# A nanobody against a YD repeat-containing protein

Target, a YD repeat-containing protein from Pseudomonadota: MAEEPSGTCRYFVTYSGVKLPLRLLNELDASQLENRNTYFRGYFDDQDHLVKLQKIVYSEIEMEHRYTYQSDGRLKHAEIIDAEGEVTAMAFD

Starting binder, a 122-residue nanobody: QVQLVESGGGLVQAGASLRLSCAASGSISSDDIIIMGWYRQAPGKQRELVAAIATGQDTPNYADSVKGRFTISRDRAKNMVYLQMNSLKPEDTAVYYCNFIWNEGDDQPRSWGQGTQVTVSS

Predicted complex (target, then binder):
């Protein structure tokens, strides 16, 4: 039985709050994606930290966040990329 | 739909100070906003981030070219965001824009206002 690679890619209905990194909510499995035009795709590292978040609308990336972390798990950098490609980069120390 | 209007620009000499203001039409709350930002675009150049507040962490951030000279702040009671610009240089000449990244606004293209012109003569 082949196992899915751990921590690479997960799917969600939505997110909450305004604090970075955004908290993805209501995880979806593959069968729940079949009829969805809008969902979130999250990529996680080995420590279960969200490193990339994408909003998918009709198979296109409408928004992307990229995150890196300090060794203690605190957010270090965030990039927010909107649908027009405008980048907003933040550092947290 | 919230409209953001920039003001406070002008023509100044190098070394001077200016304070830019960003006014929102209608009611806004930091609970709806991920990033409050100031951006600028000089002729022939790409728009670049100048300063921003990550509202969830209440953390300001600055482009390297403006660190120590510019300060972003906000007045939560008045729904105002400010950019204090000190020790202005000719390379700070640009149209300055405020814009926000909303927790619900990521479904819609960002809308840029007319901005406010800052011109710094040597």
């Amino acid at each position: 039985m082949a196992e899915e690679p751990s921590g690479t890619c997960r799917y969600f209905v939505t997110y909450s709050g305004v604090k970075l990194p955004l908290r993805l909510l209501n995880e979806l499995d593959a069968s729940q994606l079949e009829n969805r035009n809008t969902y979130f795709r999250g990529y996680f590292d080995d420590q279960d930290h969200l490193v990339k978040l994408q909003k998918i609308v009709y198979s296109e990336i409408e928004m992307e966040h990229r995150y890196t972390y300090q060794s203690d798990g605190r957010l270090k950098h965030a990039e927010i990329i909107d649908a027009e490609g405008e980048v907003t980069a933040m550092a947290f120390d | 739909q919230v409209q953001l209007v920039e003001s406070g620009g002008g023509l100044v000499q190098a070394g001077a100070s200016l304070r830019l203001s960003c006014a929102a039409s209608g009611s806004i709350s930091s609970d709806d906003i991920i990033i409050m930002g100031w951006y600028r675009q000089a002729p022939g150049k790409q728009r670049e981030l100048v300063a921003a507040i990550a509202t969830g962490q209440d953390t300001p951030n600055y482009a390297d070219s403006v660190k120590g000279r510019f300060t972003i702040s906000r007045d939560r009671a008045k729904n105002m965001v400010y950019l204090q610009m000190n020790s202005l240089k000719p390379e700070d000449t640009a149209v300055y824009y405020c814009n926000f990244i909303w927790n619900e606004g990521d479904d819609q293209p960002r809308s840029w206002g007319q901005g406010t012109q800052v011109t710094v003569s040597s």

The target's strands present a hydrophobic patch of I80, M90 and F92, along with Y15, T88 and the charged K55, D82 and E86. A target loop running from G17 to L20 adds further side chains and backbone groups. Numbering is sequential along each chain and follows no antibody scheme.

Every structure and outcome here comes from computation, with nothing measured at the bench. Mutations are always in the binder, and each variant is compared with the template, the best design so far.

## CDR2 and its neighbouring loops

Is the effect of Q57N/T59Q on affinity positive, negative, or null?

Prediction: Negative, by a wide margin. In CDR2, Q57 lies against target K19 and F92 and hydrogen bonds to the backbone of target L20. The shorter N57 merely grazes target F92, while Q59 keeps the contact that T59 has with that ring. Losing hold of the loop may explain the drop, but the two mutations cannot be judged separately.

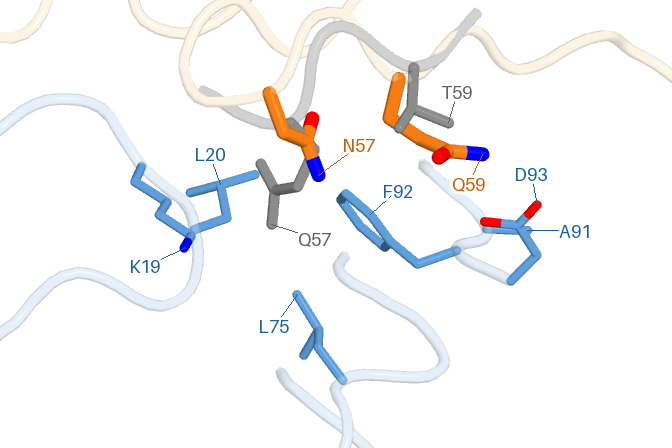
Q57N/T59Q near target K19, L20 and F92, with old side chains in gray, new ones in orange and target residues in blue. Dashes in these pictures mark polar contacts in a single prediction; the discussion ignores those that don't recur across predictions.

Assume A52W/D106L is introduced. Is binding predicted to drop?

Prediction: Yes, steeply. In the template, A52 of CDR2 rests on target M90, and D106 of CDR3 forms a salt bridge with target K55. The variant cannot be placed reliably on the target, so crowding by tryptophan and loss of the charge pair remain only plausible causes.

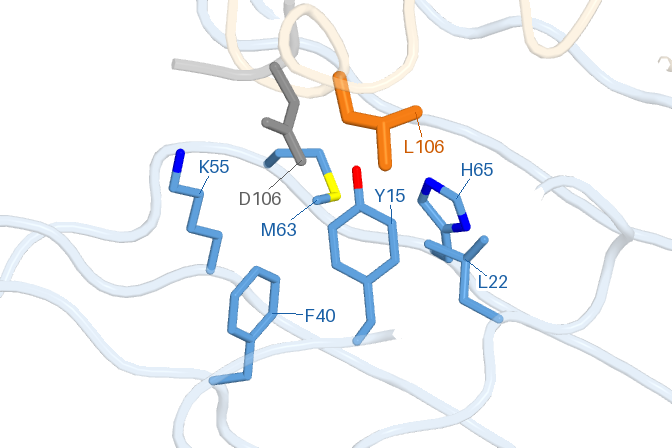
D106L with target F40, K55 and M63.

What is the call on W102G: keep, cut, or indifferent?

Prediction: Cut; modelled binding worsens. This CDR3 position hardly reaches target Y15 with either residue. Elsewhere, binder Q57 leaves the target loop for the backbone of target A91, and T59 loses target F92. The tryptophan may support the binder's own shape in a way that flexible glycine cannot.

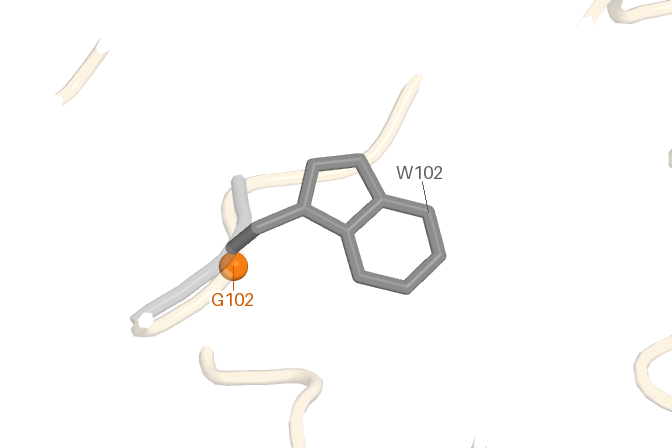
W102G, with no target residue near enough to draw.

Rank I35Y/Q57N against the template: which binds more strongly?

Prediction: The template is expected to bind far more strongly. Its I35, in CDR1, sits on target I80 and M90, and its Q57 reaches the target loop. No dependable binding arrangement emerges for the variant, so contacts cannot show what either mutation does.

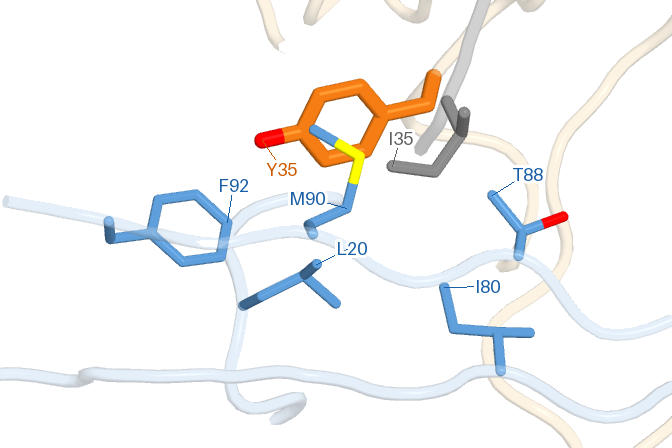
I35Y overlaid on the template's pose, near target I80, T88 and M90.

Does binding survive A52M/G56F intact?

Prediction: No, computed binding weakens greatly. Two small CDR2 residues become bulky: A52, against target M90, and G56, which skims target V18 and K19. The variant's placement is uncertain. A shortage of room would fit both enlargements of position 52, though neither is tested alone.

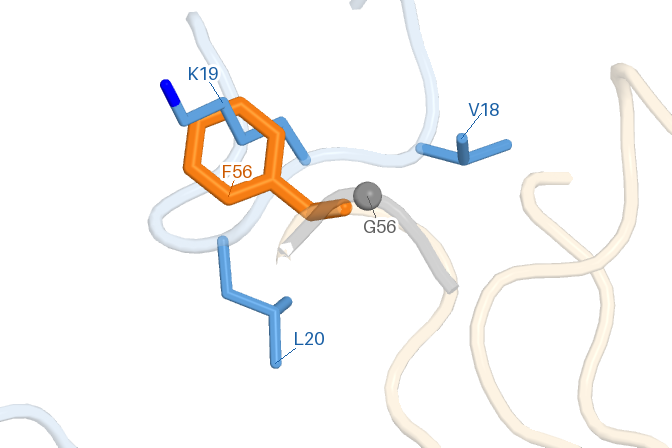
G56F overlaid on the template's pose, beside target V18, K19 and L20.

Is the effect of T55I on affinity positive, negative, or null?

Prediction: Negative. Binder T55, in CDR2, only brushes target V18, and isoleucine finds no lasting contact, although binder I35 picks up target T88. The added hydrophobic surface apparently goes unused, but the contacts do little to explain the decline. The starting design is still the template.

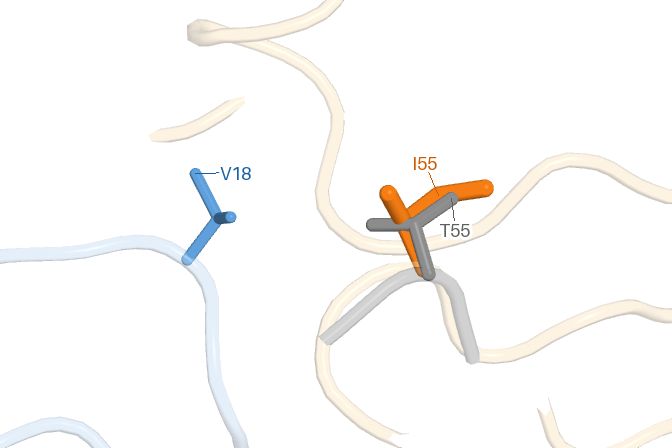
T55I beside target V18.

## From target K55 across the strands to the loop

Assume I101L/D107T is introduced. Is binding predicted to drop?

Prediction: No, it is predicted to rise, and this variant becomes the template. In CDR3, L101 keeps target I80 but gives up target T88, while T107 replaces a salt bridge to target K55 with a hydrogen bond. Binder N103 gains hydrogen bonds to target Y15 and the G17 backbone, and binder D106 gains target F40, although framework residues L49 and W112 lose contacts. With D106 already pairing with the lysine, a second acid may be dispensable. Neither mutation can be credited alone.

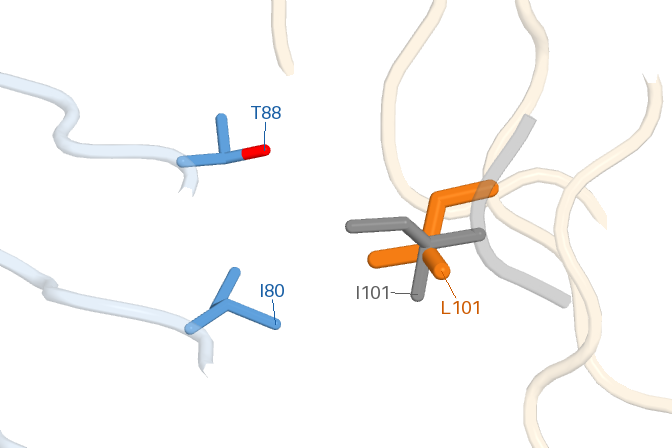
I101L with target I80 and T88.

What is the call on Q57N: keep, cut, or indifferent?

Prediction: Keep; modelled binding improves, and N57 joins the template. In the design carrying L101 and T107, Q57 touches target F92 and bonds to the backbone of target A91. Asparagine retains the ring contact, settles against target L20 and bonds to that residue's backbone instead. The shorter amide seems to suit the loop here. Its earlier showing with T59Q could reflect either that partner or the different template.

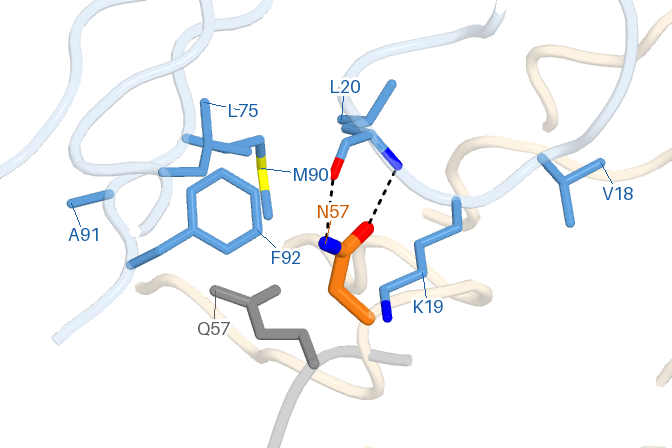
Q57N among target L20, A91 and F92.

Rank I35L/N61Y against the template: which binds more strongly?

Prediction: The template, by a large computed margin. Its I35 covers target I80, T88 and M90, while N61 in CDR2 touches target M90 and hydrogen bonds to the A91 backbone. Tyrosine is unlikely to reproduce that compact amide contact, and leucine branches differently from isoleucine, but without a trustworthy pose these are conjectures.

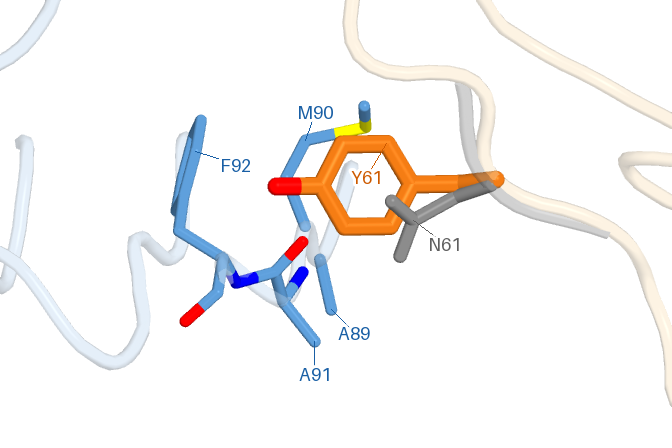
N61Y overlaid on the template's pose, near target M90, A91 and F92.

Does binding survive I35Y/N103H intact?

Prediction: No, it is expected to weaken sharply. Y35 reaches the same target residues as I35. In CDR3, H103 stays against target Y15 and bonds to its backbone, but lacks the asparagine's bonds to the Y15 side chain and the target G17 backbone. Binder L101 also loses target I80, and D106 loses target F40. This suggests an unsettled CDR3, to which either mutation could contribute.

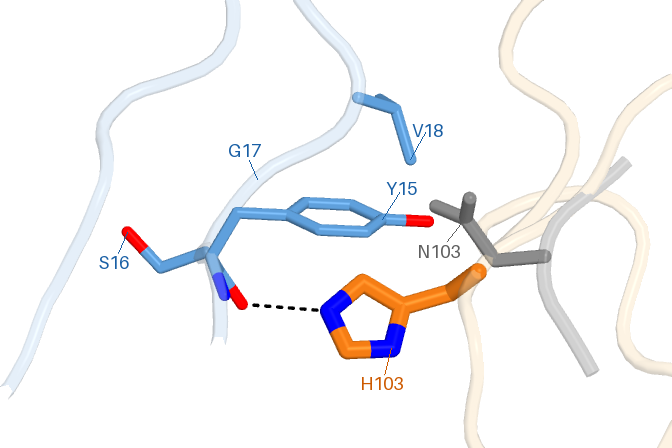
N103H with target Y15, G17 and V18.

Is the effect of N57D/Q108L on affinity positive, negative, or null?

Prediction: Strongly negative. D57 loses the backbone bond to target L20 and scarcely meets target F92. In CDR3, L108 lies against target Y15, L22 and M63 but forfeits the hydrogen bonds from Q108 to target Y15 and H65. Both mutations remove an amide able to donate hydrogen bonds, and the added hydrophobic contact does not appear to compensate.

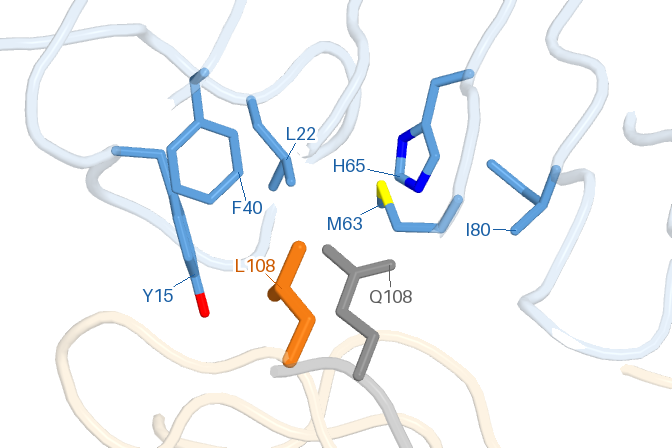
Q108L among target Y15, L22, M63 and H65.

## CDR1 and the surrounding contacts

Assume I34Y/A54V is introduced. Is binding predicted to drop?

Prediction: Yes, a great deal. I34 of CDR1 rests on target V18 and L20, and tyrosine adds target K19, L22 and H65, with a bond to the K19 backbone. In CDR2, V54 exchanges target F92 for K19, L20 and M90. Meanwhile, binder I35 loses target I80, A52 loses target M90, and N57 loses its backbone bond. The larger side chains seem to win new contacts at the expense of more useful ones.

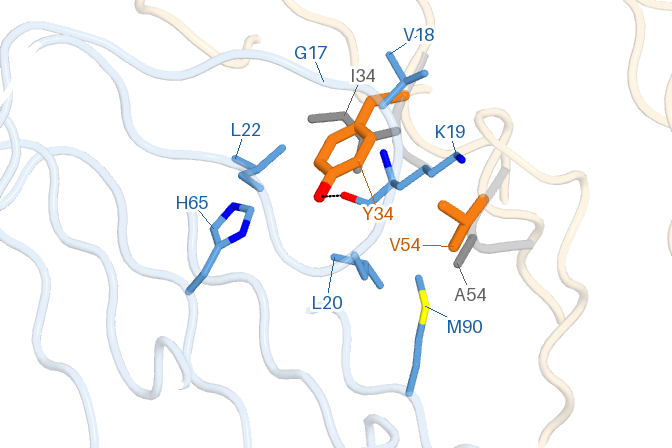
I34Y/A54V with target V18, K19, L20, H65 and M90.

What is the call on D31R/L101N: keep, cut, or indifferent?

Prediction: Cut; expected binding is much worse. D31 in CDR1 has only a glancing contact with target V18, whereas L101 leans on target I80. A polar amide is probably a poor partner for that isoleucine, but the variant has no reliable pose, and the charge reversal may matter too.

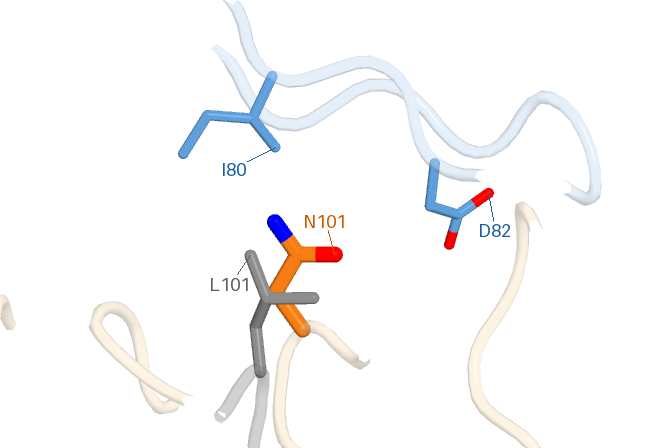
L101N overlaid on the template's pose, near target I80 and D82.

Rank I34T/R110K against the template: which binds more strongly?

Prediction: The template appears far stronger. Its R110, in CDR3, forms a salt bridge with target D82, lies against E86 and hydrogen bonds to T88. Lysine has the same charge yet holds none of these, perhaps because it lacks arginine's reach and broad bonding group. The smaller T34 keeps target V18 but loses L20. The whole binder shifts, drawing A52 off target M90, and either mutation may be responsible.

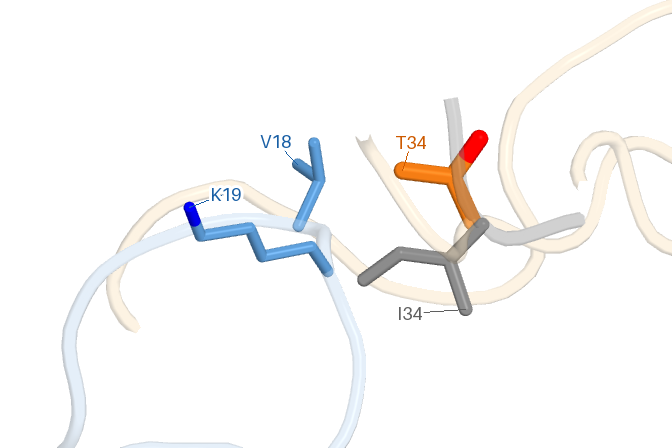
I34T near target V18 and K19, with the template overlaid on the variant's pose.

Does binding survive D31N/I35F intact?

Prediction: No, modelled binding weakens. Position 31 remains at the fringe of target V18. F35 keeps target T88 and M90 but loses I80, and neighbouring binder I34 slips off target L20. The ring may be nudging CDR1 in this setting, although a contribution from D31N cannot be excluded.

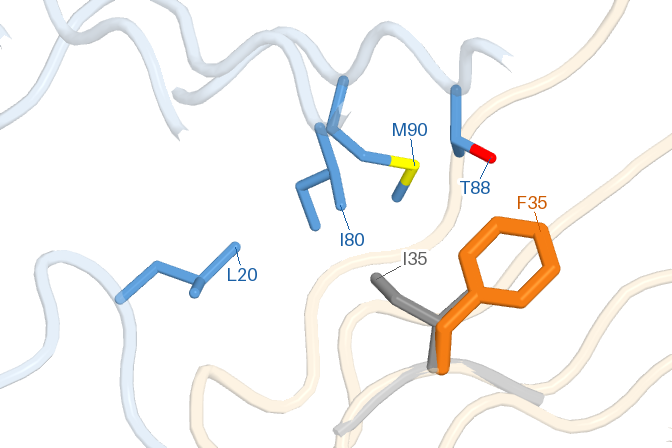
I35F with target L20, I80, T88 and M90.

Is the effect of T55D/D106N on affinity positive, negative, or null?

Prediction: Negative. Binder position 55 loses its faint contact with target V18. N106 keeps target F40, still bonds through its backbone to target K55, and adds a hydrogen bond to target T14. However, the salt bridge to the lysine and the contact with target Y15 disappear. A need for negative charge would fit both this result and the D106L variant, though each includes another mutation.

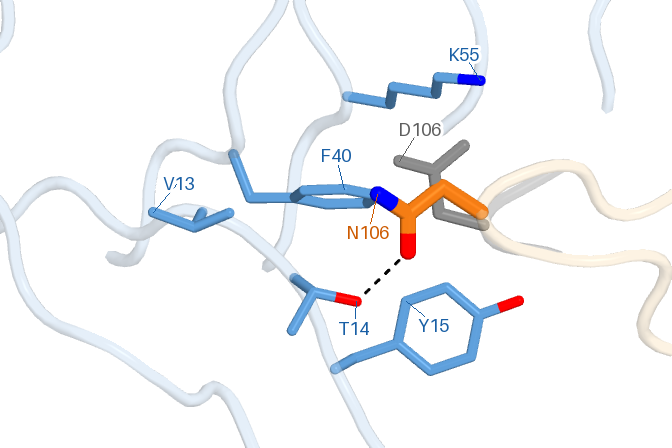
D106N among target T14, Y15, F40 and K55.

Assume I35Y/P109K is introduced. Is binding predicted to drop?

Prediction: No, it is predicted to rise, and both mutations enter the template. Y35 lies on target T88 and M90, giving up I80, while position 109 in CDR3 has no persistent target contact before or after. Binder A54 gains target M90, N57 gains target K19, and L101 gains target T88. In exchange, binder Y39 loses its bond to target T88, and Q108 leaves target Y15.

Replacing proline may let CDR3 adjust around the new arrangement. Since I35Y also occurs in two variants predicted to be much weaker, the gain cannot be assigned to tyrosine alone.

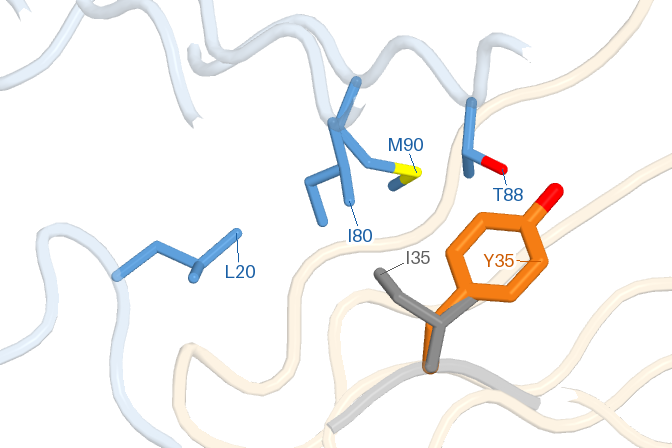
I35Y with target L20, I80, T88 and M90.

What is the call on I34F/N57W: keep, cut, or indifferent?

Prediction: Indifferent; computed binding is about level, so the template stays. F34 retains target V18 and L20 and adds H65 and I80. W57 keeps target K19, F92 and the L20 backbone bond, while trading its packing against target L20 for L75. Binder A54 loses target M90, and T59 loses target F92. Gains and losses may cancel, with tryptophan's ring NH plausibly standing in for the amide donor.

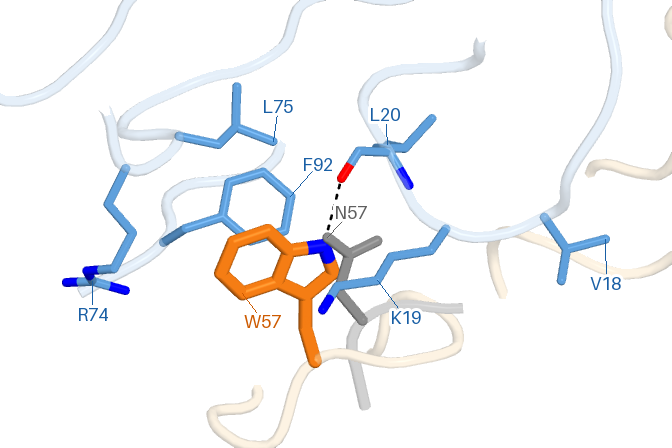
N57W among target K19, L20, L75 and F92.

Rank I33K against the template: which binds more strongly?

Prediction: The template is expected to bind more strongly. Both residues at this CDR1 position make only marginal contact with target V18, so the interface contacts do not explain the result. Isoleucine may help to organize the binder's own loop.

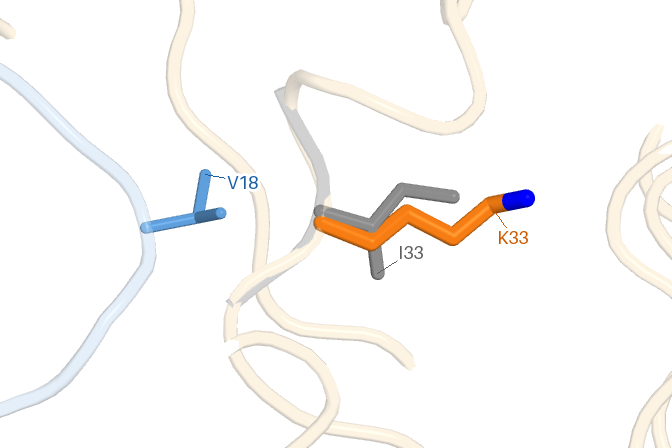
I33K beside target V18.

## The whole interface

The best design overall carries I35Y/Q57N/I101L/D107T/P109K. It is predicted to bind far better than the starting nanobody, and its interface is modelled with confidence.

Final sequence: QVQLVESGGGLVQAGASLRLSCAASGSISSDDIIYMGWYRQAPGKQRELVAAIATGNDTPNYADSVKGRFTISRDRAKNMVYLQMNSLKPEDTAVYYCNFLWNEGDTQKRSWGQGTQVTVSS

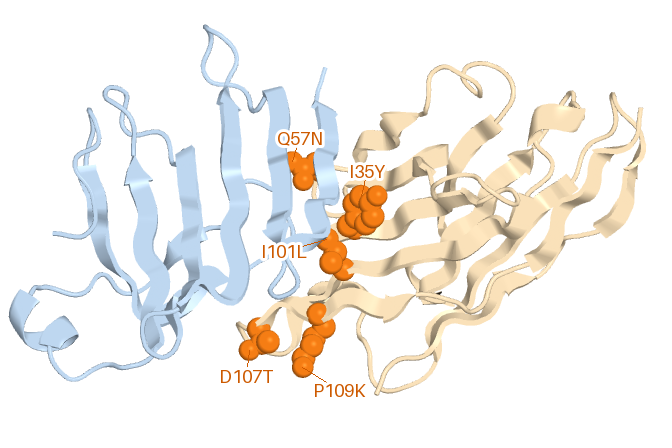
The final complex, with the target in pale blue, the binder in pale orange and side chains that differ from the start as orange spheres.

The predictions favor a binder that covers the target's hydrophobic surface with closely fitted side chains. Binder L101 meets target I80 and T88, binder Y35 meets target T88 and M90, and the small A52 and A54 sit over target M90, with A54 and T59 reaching target F92. A nonpolar residue at binder position 34, isoleucine or possibly phenylalanine, suits target V18 and L20.

Around that patch, they favor well-placed polar groups. Binder N57, N61 and N103 hydrogen bond to the target backbone at L20, A91 and G17, respectively, and binder Q108 bonds to target H65. An acid at position 106 and a neutral hydroxyl at 107 engage target K55, while arginine at 110 pairs with target D82 and E86.

The predictions disfavor variants that add bulk at binder positions 52, 54, 56 or 61, make 101 polar, or remove the charge pairs at 106 and 110. Those lessons come from paired mutations and are tentative for any one residue. Single mutations add a caution about binder I33, T55 and W102, where a replacement can lower predicted binding despite minimal target contact. Context matters as well: I35Y/Q57N fares very poorly on the starting design, yet both mutations belong to the best one.